Researcher: Which surface of the target does this nanobody cover?

Modeller: The target is a bacterial DUF2750 domain-containing protein. The binder covers a helical stretch and the neighbouring strands and loops, where acidic and hydrophobic side chains mingle. Every structure and binding outcome here comes from prediction, with nothing measured.

Researcher: The target sequence is: MADPAWEIEDAEVRETLALPPEARYASFVQLTADWEETWGLKDDNGWIVRGSNSHEAAFPLWPHPTFARLCARGPWEGAVPERISLDELLDDLLPLLDEDAIVVEVFPAPEGPGTVITAAELRRQLQRELDLGE

The starting binder is: EVQLVESGGGLVQAGGSLRLSCAASGRTSFIYDMGWFRQAPGKERTFVARIIWNSGSTYYADSVKGRFTISRDNAKNTVYLQMNSLKPEDTAIYYCAANLLVNNPDEFKYWGQGTQVTVSS

Structure prediction before any mutation:
Amino acid sequence: MADPAWEIEDAEVRETLALPPEARYASFVQLTADWEETWGLKDDNGWIVRGSNSHEAAFPLWPHPTFARLCARGPWEGAVPERISLDELLDDLLPLLDEDAIVVEVFPAPEGPGTVITAAELRRQLQRELDLGE
Amino acid sequence: EVQLVESGGGLVQAGGSLRLSCAASGRTSFIYDMGWFRQAPGKERTFVARIIWNSGSTYYADSVKGRFTISRDNAKNTVYLQMNSLKPEDTAIYYCAANLLVNNPDEFKYWGQGTQVTVSS
């Protein structure tokens, strides 16, 4: 059983999914800093990474499991949302992605792709957000 | 970075048993799989056993199936290789290996220093 997430209303889900990718990106940074968690997808073998058999791989992240679950379709059918704490994201995942030149796809949606960003730049932007929210 | 440290090797008579351990430390939260490989004198390193961290699914080389068992302790970030019914041809340096994040069955990225297993007749 995955850890429970912060509560989100159905109306907020619909409104957020209707945002353009750059607004979903901004929402991701704010929510991840505020709630100190982010979400990926996992299947029986491990974490879902788009294009993992190529040199242009991207790790998808969402601010809430509801959004990740909506993307568990097609090649990702059967994957389930899995929580990554902010500490794990900043100290473990983003540095590993950077070392392997794997980019992050922030907040993809069923209707369209997310924002692609390097792991190092996402880390900097999350740290900046945390500094502003002192 | 992940550091892997093997233990449990030694000298044993044919028909005996040994249990190898491999403790992982560092950035272990994203382990995809861990496994054991071995290198006999004068030969190439070969696959022995592998475990997928998330599912617990195990895979074995034909030469060890039924005699060796790979298992894991998630709380200790440790993988084990129980080796029973040991034969002189099992003599080798045994290496622990791991991949993080993605499946890369052709090449494990992280390796331990190895532990010697010697099986006497």

Numbering is sequential along each chain rather than by an antibody scheme. Each round makes substitutions in the reference, the best binder so far, and is compared with it. Would R27Y with F30I, in CDR1, be worth keeping?

Modeller: No, predicted binding declines sharply. Binder R27 lies against target P95 and L96 and forms a salt bridge with E99, while binder F30 nestles against target W47, D92, L93 and L96. The variant cannot be placed reliably. Losing either the charge pair or the broad aromatic face could be responsible.

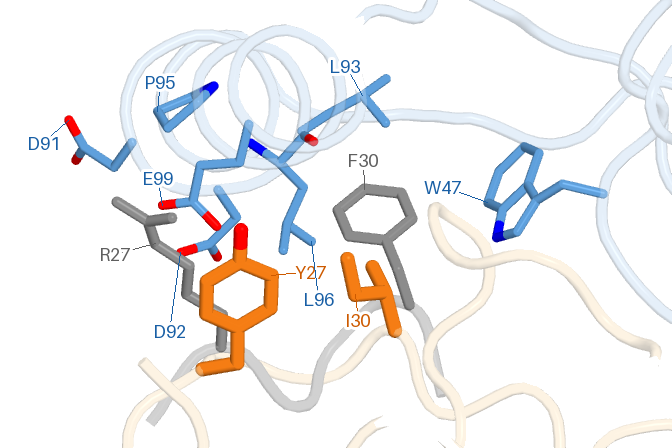
R27Y and F30I are overlaid on the reference pose, with old side chains gray, new ones orange and target residues, including W47, L96 and E99, blue. In every panel, a dashed line is a polar contact in that particular model; the text counts only contacts that most of the models share.

Researcher: Explain what F30S with Y32G, also in CDR1, does to binding.

Modeller: It severely impairs predicted binding. Binder F30's ring leaves its largely hydrophobic patch, and the Y32 ring that rests on target N45 disappears too. No dependable pose emerges, plausibly because serine and glycine offer so little packing surface.

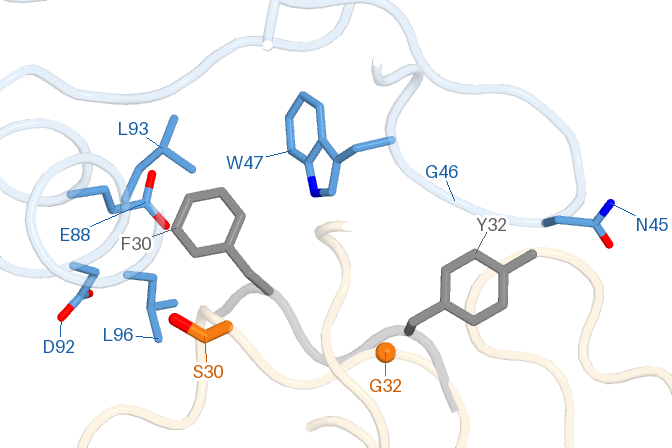
F30S and Y32G are overlaid on the reference pose near target N45, W47 and L96.

Researcher: True or false: S29G with F30N, in the same loop, makes a weaker binder.

Modeller: True, it is predicted to be far weaker, and its placement is uncertain. Glycine removes the hydroxyl of binder S29, which hydrogen-bonds to target E88. Polar asparagine probably makes a poor partner for target W47, L93 and L96.

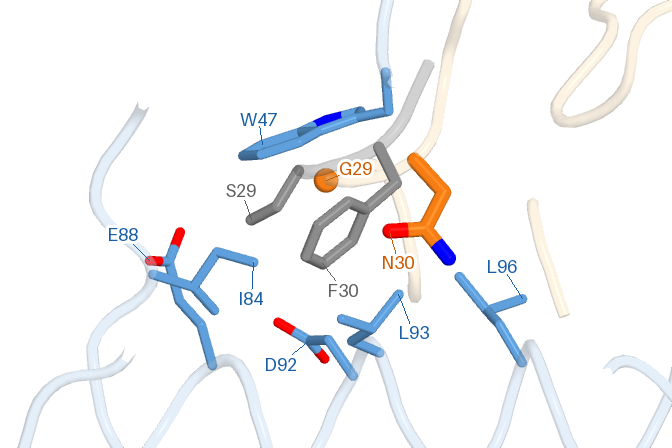
S29G and F30N are overlaid on the reference pose near target W47, E88 and L93.

Researcher: What do I52F in CDR2 and K109E in CDR3 do to affinity?

Modeller: They lower predicted affinity. Binder I52 rests against target N45, and binder K109 pairs with target D100. Glutamate could repel that aspartate, and phenylalanine could crowd the loop, but without a trustworthy pose both are conjecture.

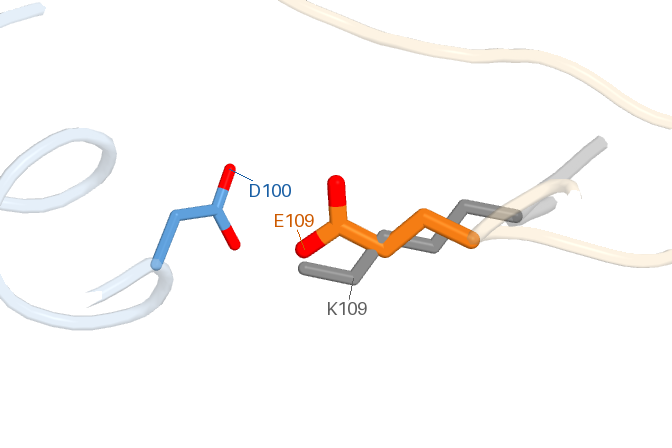
K109E is shown beside target D100.

Researcher: If N54I in CDR2 and Y110W in CDR3 were adopted, would they be worth keeping?

Modeller: No, modelled binding falls steeply, so the starting design remains the reference. Binder N54 hydrogen-bonds to the backbone of target D43, which an isoleucine side chain cannot do. Binder Y110 only grazes target L96 and E99. The hydrogen bond is the more obvious suspect, though the variant has no reliable pose to check.

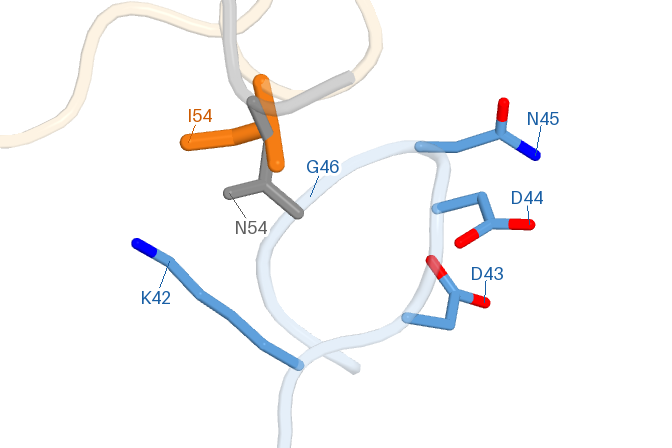
N54I is shown beside the target stretch from K42 to G46.

Researcher: Explain what Y32K alone does to binding.

Modeller: It enhances predicted binding and joins the reference. The tyrosine leans on target N45, whereas the lysine just brushes it. Elsewhere, binder V102 gains packing against target I102. Positive charge may suit this acidic surface, but the local contacts do not explain the gain.

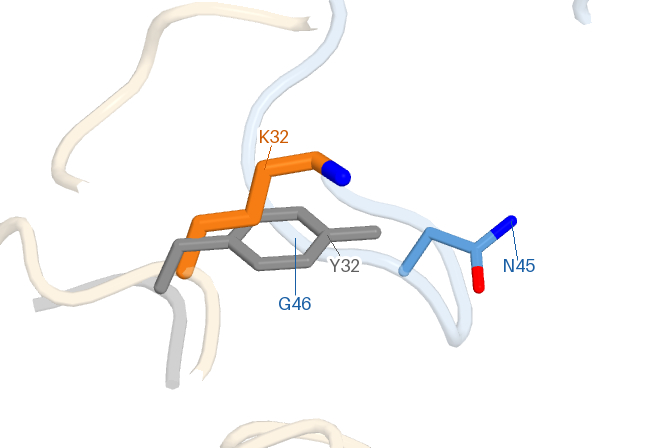
Y32K is shown beside target N45 and G46.

Researcher: True or false: S29G with K32G weakens the binder.

Modeller: True, in the prediction. Binder S29 now only skims target W47 and E88, and glycine loses even that, while binder position 32 still brushes target N45. Despite new contacts from binder E1 and R27, binder L101 loses target L93 and binder V102 loses target I102. The glycines may loosen CDR1.

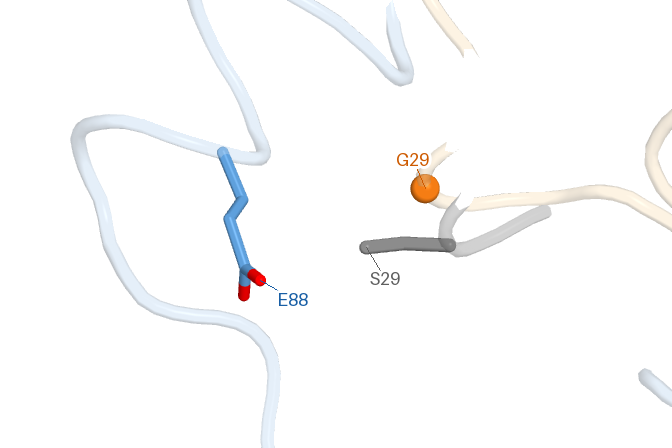
S29G is shown beside target E88.

Researcher: What does R27Y, paired with L101I in CDR3, do to affinity?

Modeller: Predicted affinity holds about steady, so the reference stays. Binder Y27 gives up the salt bridge to target E99 but lies against D92 and L96. Binder I101 keeps leucine's contacts with target F59, L93, L96 and L97, though it loses W47. A similar aliphatic side chain seems acceptable there. The tolerance of R27Y also points to F30I as the likelier problem in the first round.

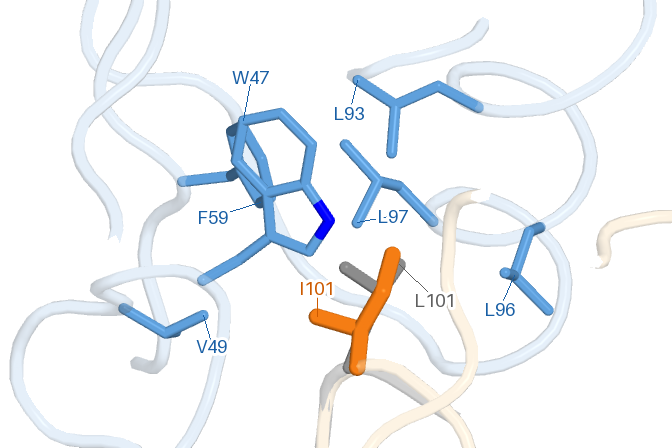
L101I is shown among target W47, F59, L93, L96 and L97.

Researcher: Would R27S with L101Y be worth adopting?

Modeller: No, computed binding drops sharply. Binder S27 trades the salt bridge with target E99 for a hydrogen bond to D92. Binder Y101 reaches target I102 and hydrogen-bonds to the L96 backbone, but loses W47, F59 and L93. Binder F30 also leaves target L96 and meets I84. Tyrosine may be too large or polar for this hydrophobic site.

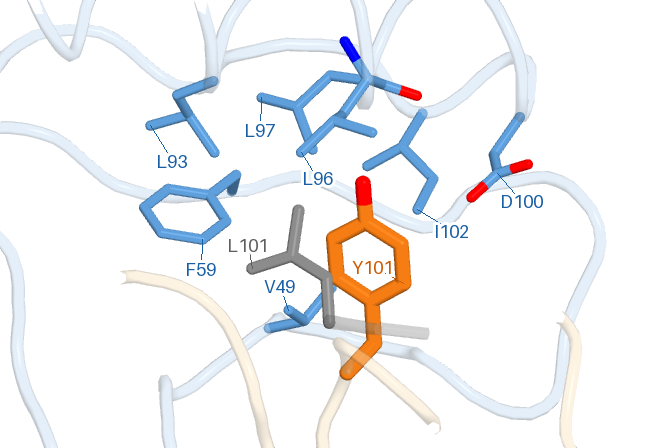
L101Y is shown among target F59, L96, L97 and I102.

Researcher: Explain the effect of F30A with L101W.

Modeller: Together they greatly impair predicted binding, leaving no credible pose. Binder F30 and L101 both normally contact target W47, L93 and L96. Enlarging one apparently cannot compensate for shrinking the other.

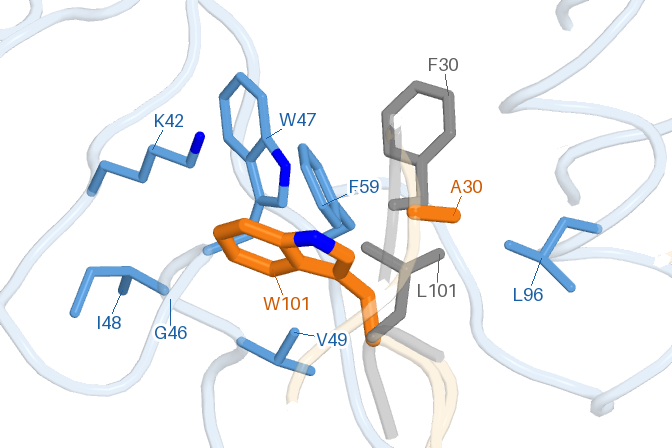
F30A and L101W are overlaid on the reference pose near target W47, F59 and L96.

Researcher: True or false: R27M with K109H makes a weaker binder.

Modeller: False; predicted binding barely shifts, and the reference is unchanged. Binder M27 stays against target D92 without the E99 salt bridge, and binder H109 loses the bridge to target D100. These charge pairs look dispensable, perhaps because water competes for them.

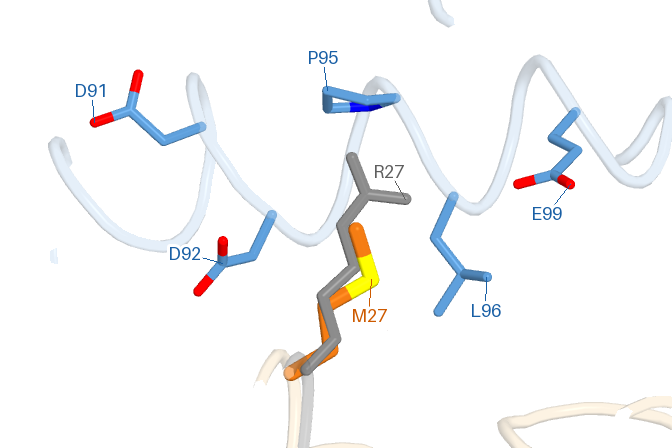
R27M is shown beside target D92, L96 and E99.

Researcher: What do S29R in CDR1 and N103D in CDR3 do to affinity?

Modeller: They raise predicted affinity, and both are carried forward. Where serine hardly reaches the target, binder R29 forms salt bridges with target E82 and E88 and a hydrogen bond to the R83 backbone, while its own backbone bonds to target W47. Binder R27 adds a bridge to target D92. Binder position 103 makes no lasting contact before or after, so the long, positive arginine is the likelier contributor, though it is not isolated.

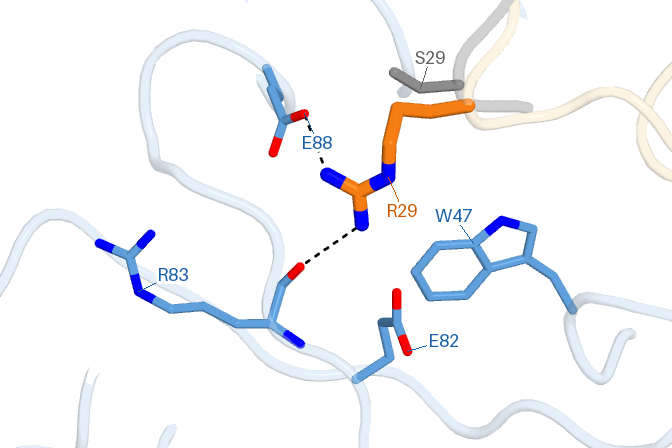
S29R is shown with target W47, E82, R83 and E88.

Researcher: Would R29N with F30N be worth keeping?

Modeller: No, expected binding declines heavily, and the pose is unresolved. Asparagine lacks the charge and reach that binder R29 brings to target E82 and E88. It also lacks the ring that binder F30 lays against target W47, L93 and L96.

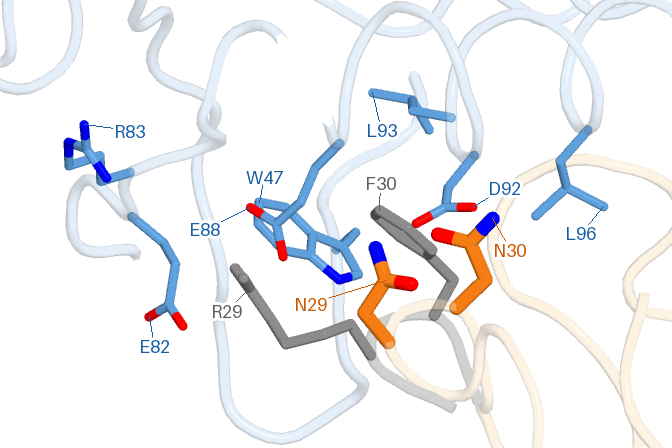
R29N and F30N are overlaid on the reference pose near target W47, E82, E88 and L96.

Researcher: Explain what R29V with F30I does.

Modeller: It badly impairs modelled binding, again without a convincing pose. Valine cannot pair with the target's glutamates, and isoleucine replaces a flat ring with a branched chain. Hydrophobicity alone seems insufficient for this pair of positions.

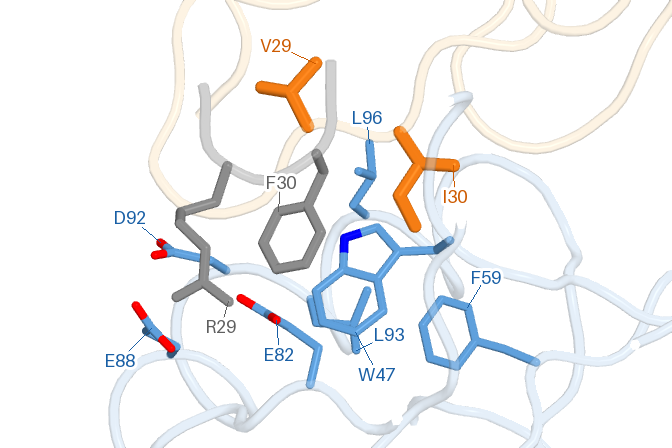
R29V and F30I are shown with target W47, E82, E88 and L93.

Researcher: True or false: I52A, in CDR2, weakens the binder.

Modeller: True, predicted binding is weaker. Alanine loses binder I52's packing against target N45. That contact also vanishes in both neutral rounds, so it cannot be the whole explanation. Isoleucine may additionally support the binder's own loops.

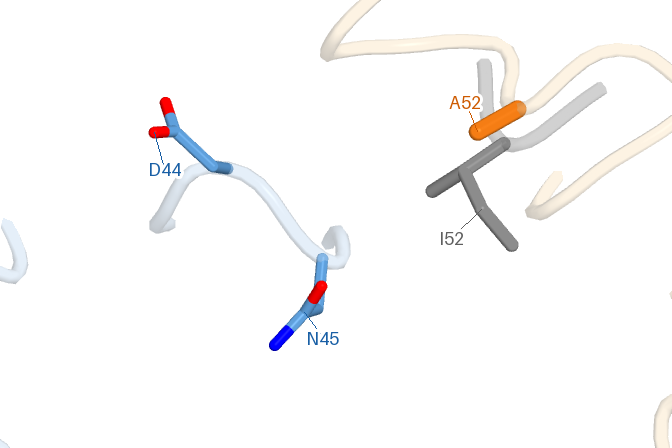
I52A is shown beside target D44 and N45.

Researcher: What do I31F in CDR1 and V102L in CDR3 do to affinity?

Modeller: They raise computed affinity, and both enter the reference. Binder V102 contacts target V49, whereas the longer leucine reaches target S52 and I102. Binder L101 also gains target I102, and binder D103 makes a backbone-to-backbone hydrogen bond with target S52. Meanwhile, binder R27 moves from target D92 to L96, and binder K32 loses a hydrogen bond to target N45. A snugger CDR3 may explain the gain, though binder position 31, without stable target contact in either form, could help indirectly.

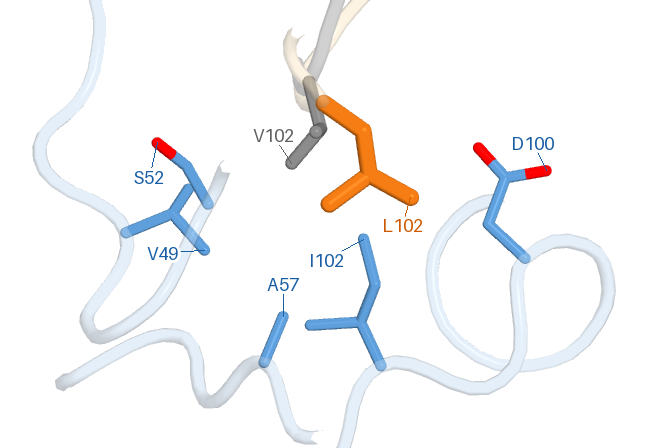
V102L is shown with target V49, S52 and I102.

Researcher: If R29G and L102G were adopted, would they be worth keeping?

Modeller: No, predicted binding falls a long way, and the pose shifts. Binder G29 loses arginine's polar network and merely grazes target W47, while binder G102 only brushes target V49. Binder L101 loses target I102, and binder D103 loses its hydrogen bonds to target S52. Removing these side chains seems to unseat their neighbours as well.

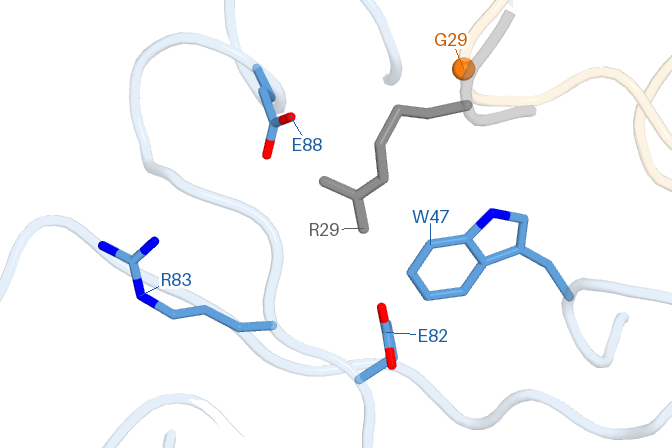
R29G is shown with target W47, E82, R83 and E88.

Researcher: Which design is best overall?

Modeller: The one carrying S29R, I31F, Y32K, V102L and N103D. It is predicted to bind far better than the start, with a confidently modelled interface. Its sequence is: EVQLVESGGGLVQAGGSLRLSCAASGRTRFFKDMGWFRQAPGKERTFVARIIWNSGSTYYADSVKGRFTISRDNAKNTVYLQMNSLKPEDTAIYYCAANLLLDNPDEFKYWGQGTQVTVSS

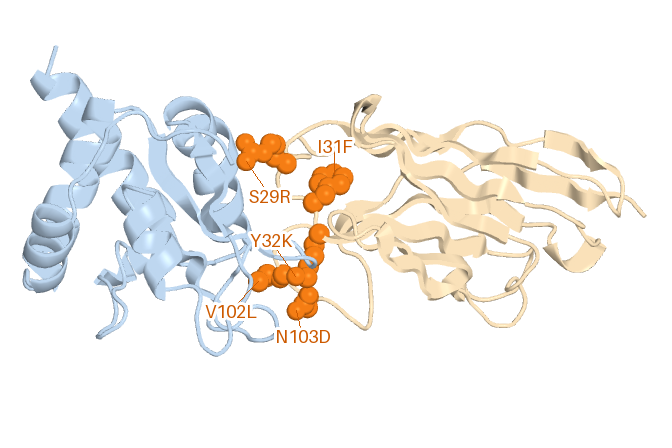
The final complex shows the target in pale blue and the binder in pale orange, with side chains that differ from the start as orange spheres.

Researcher: What does this target want from a binder?

Modeller: The predictions favor well-fitted hydrophobic side chains over target W47, F59, L96 and I102: phenylalanine at binder position 30, leucine or isoleucine at 101, and leucine at 102. Beside that patch, they favor binder R29 reaching target E82 and E88. They also prefer lysine to tyrosine at binder position 32 and isoleucine to alanine at 52, and the best design has binder N54 and D103 hydrogen-bonding to the target's loops. The salt bridges from binder R27 and K109 appear more negotiable.

They disfavor designs that remove the binder's F30 ring, put a bulky aromatic at 101, reverse the charge at 109, or place glycine at 29, 32 or 102. Those warnings all rest on paired substitutions, so each is an inference, with the case for keeping F30 the most often repeated.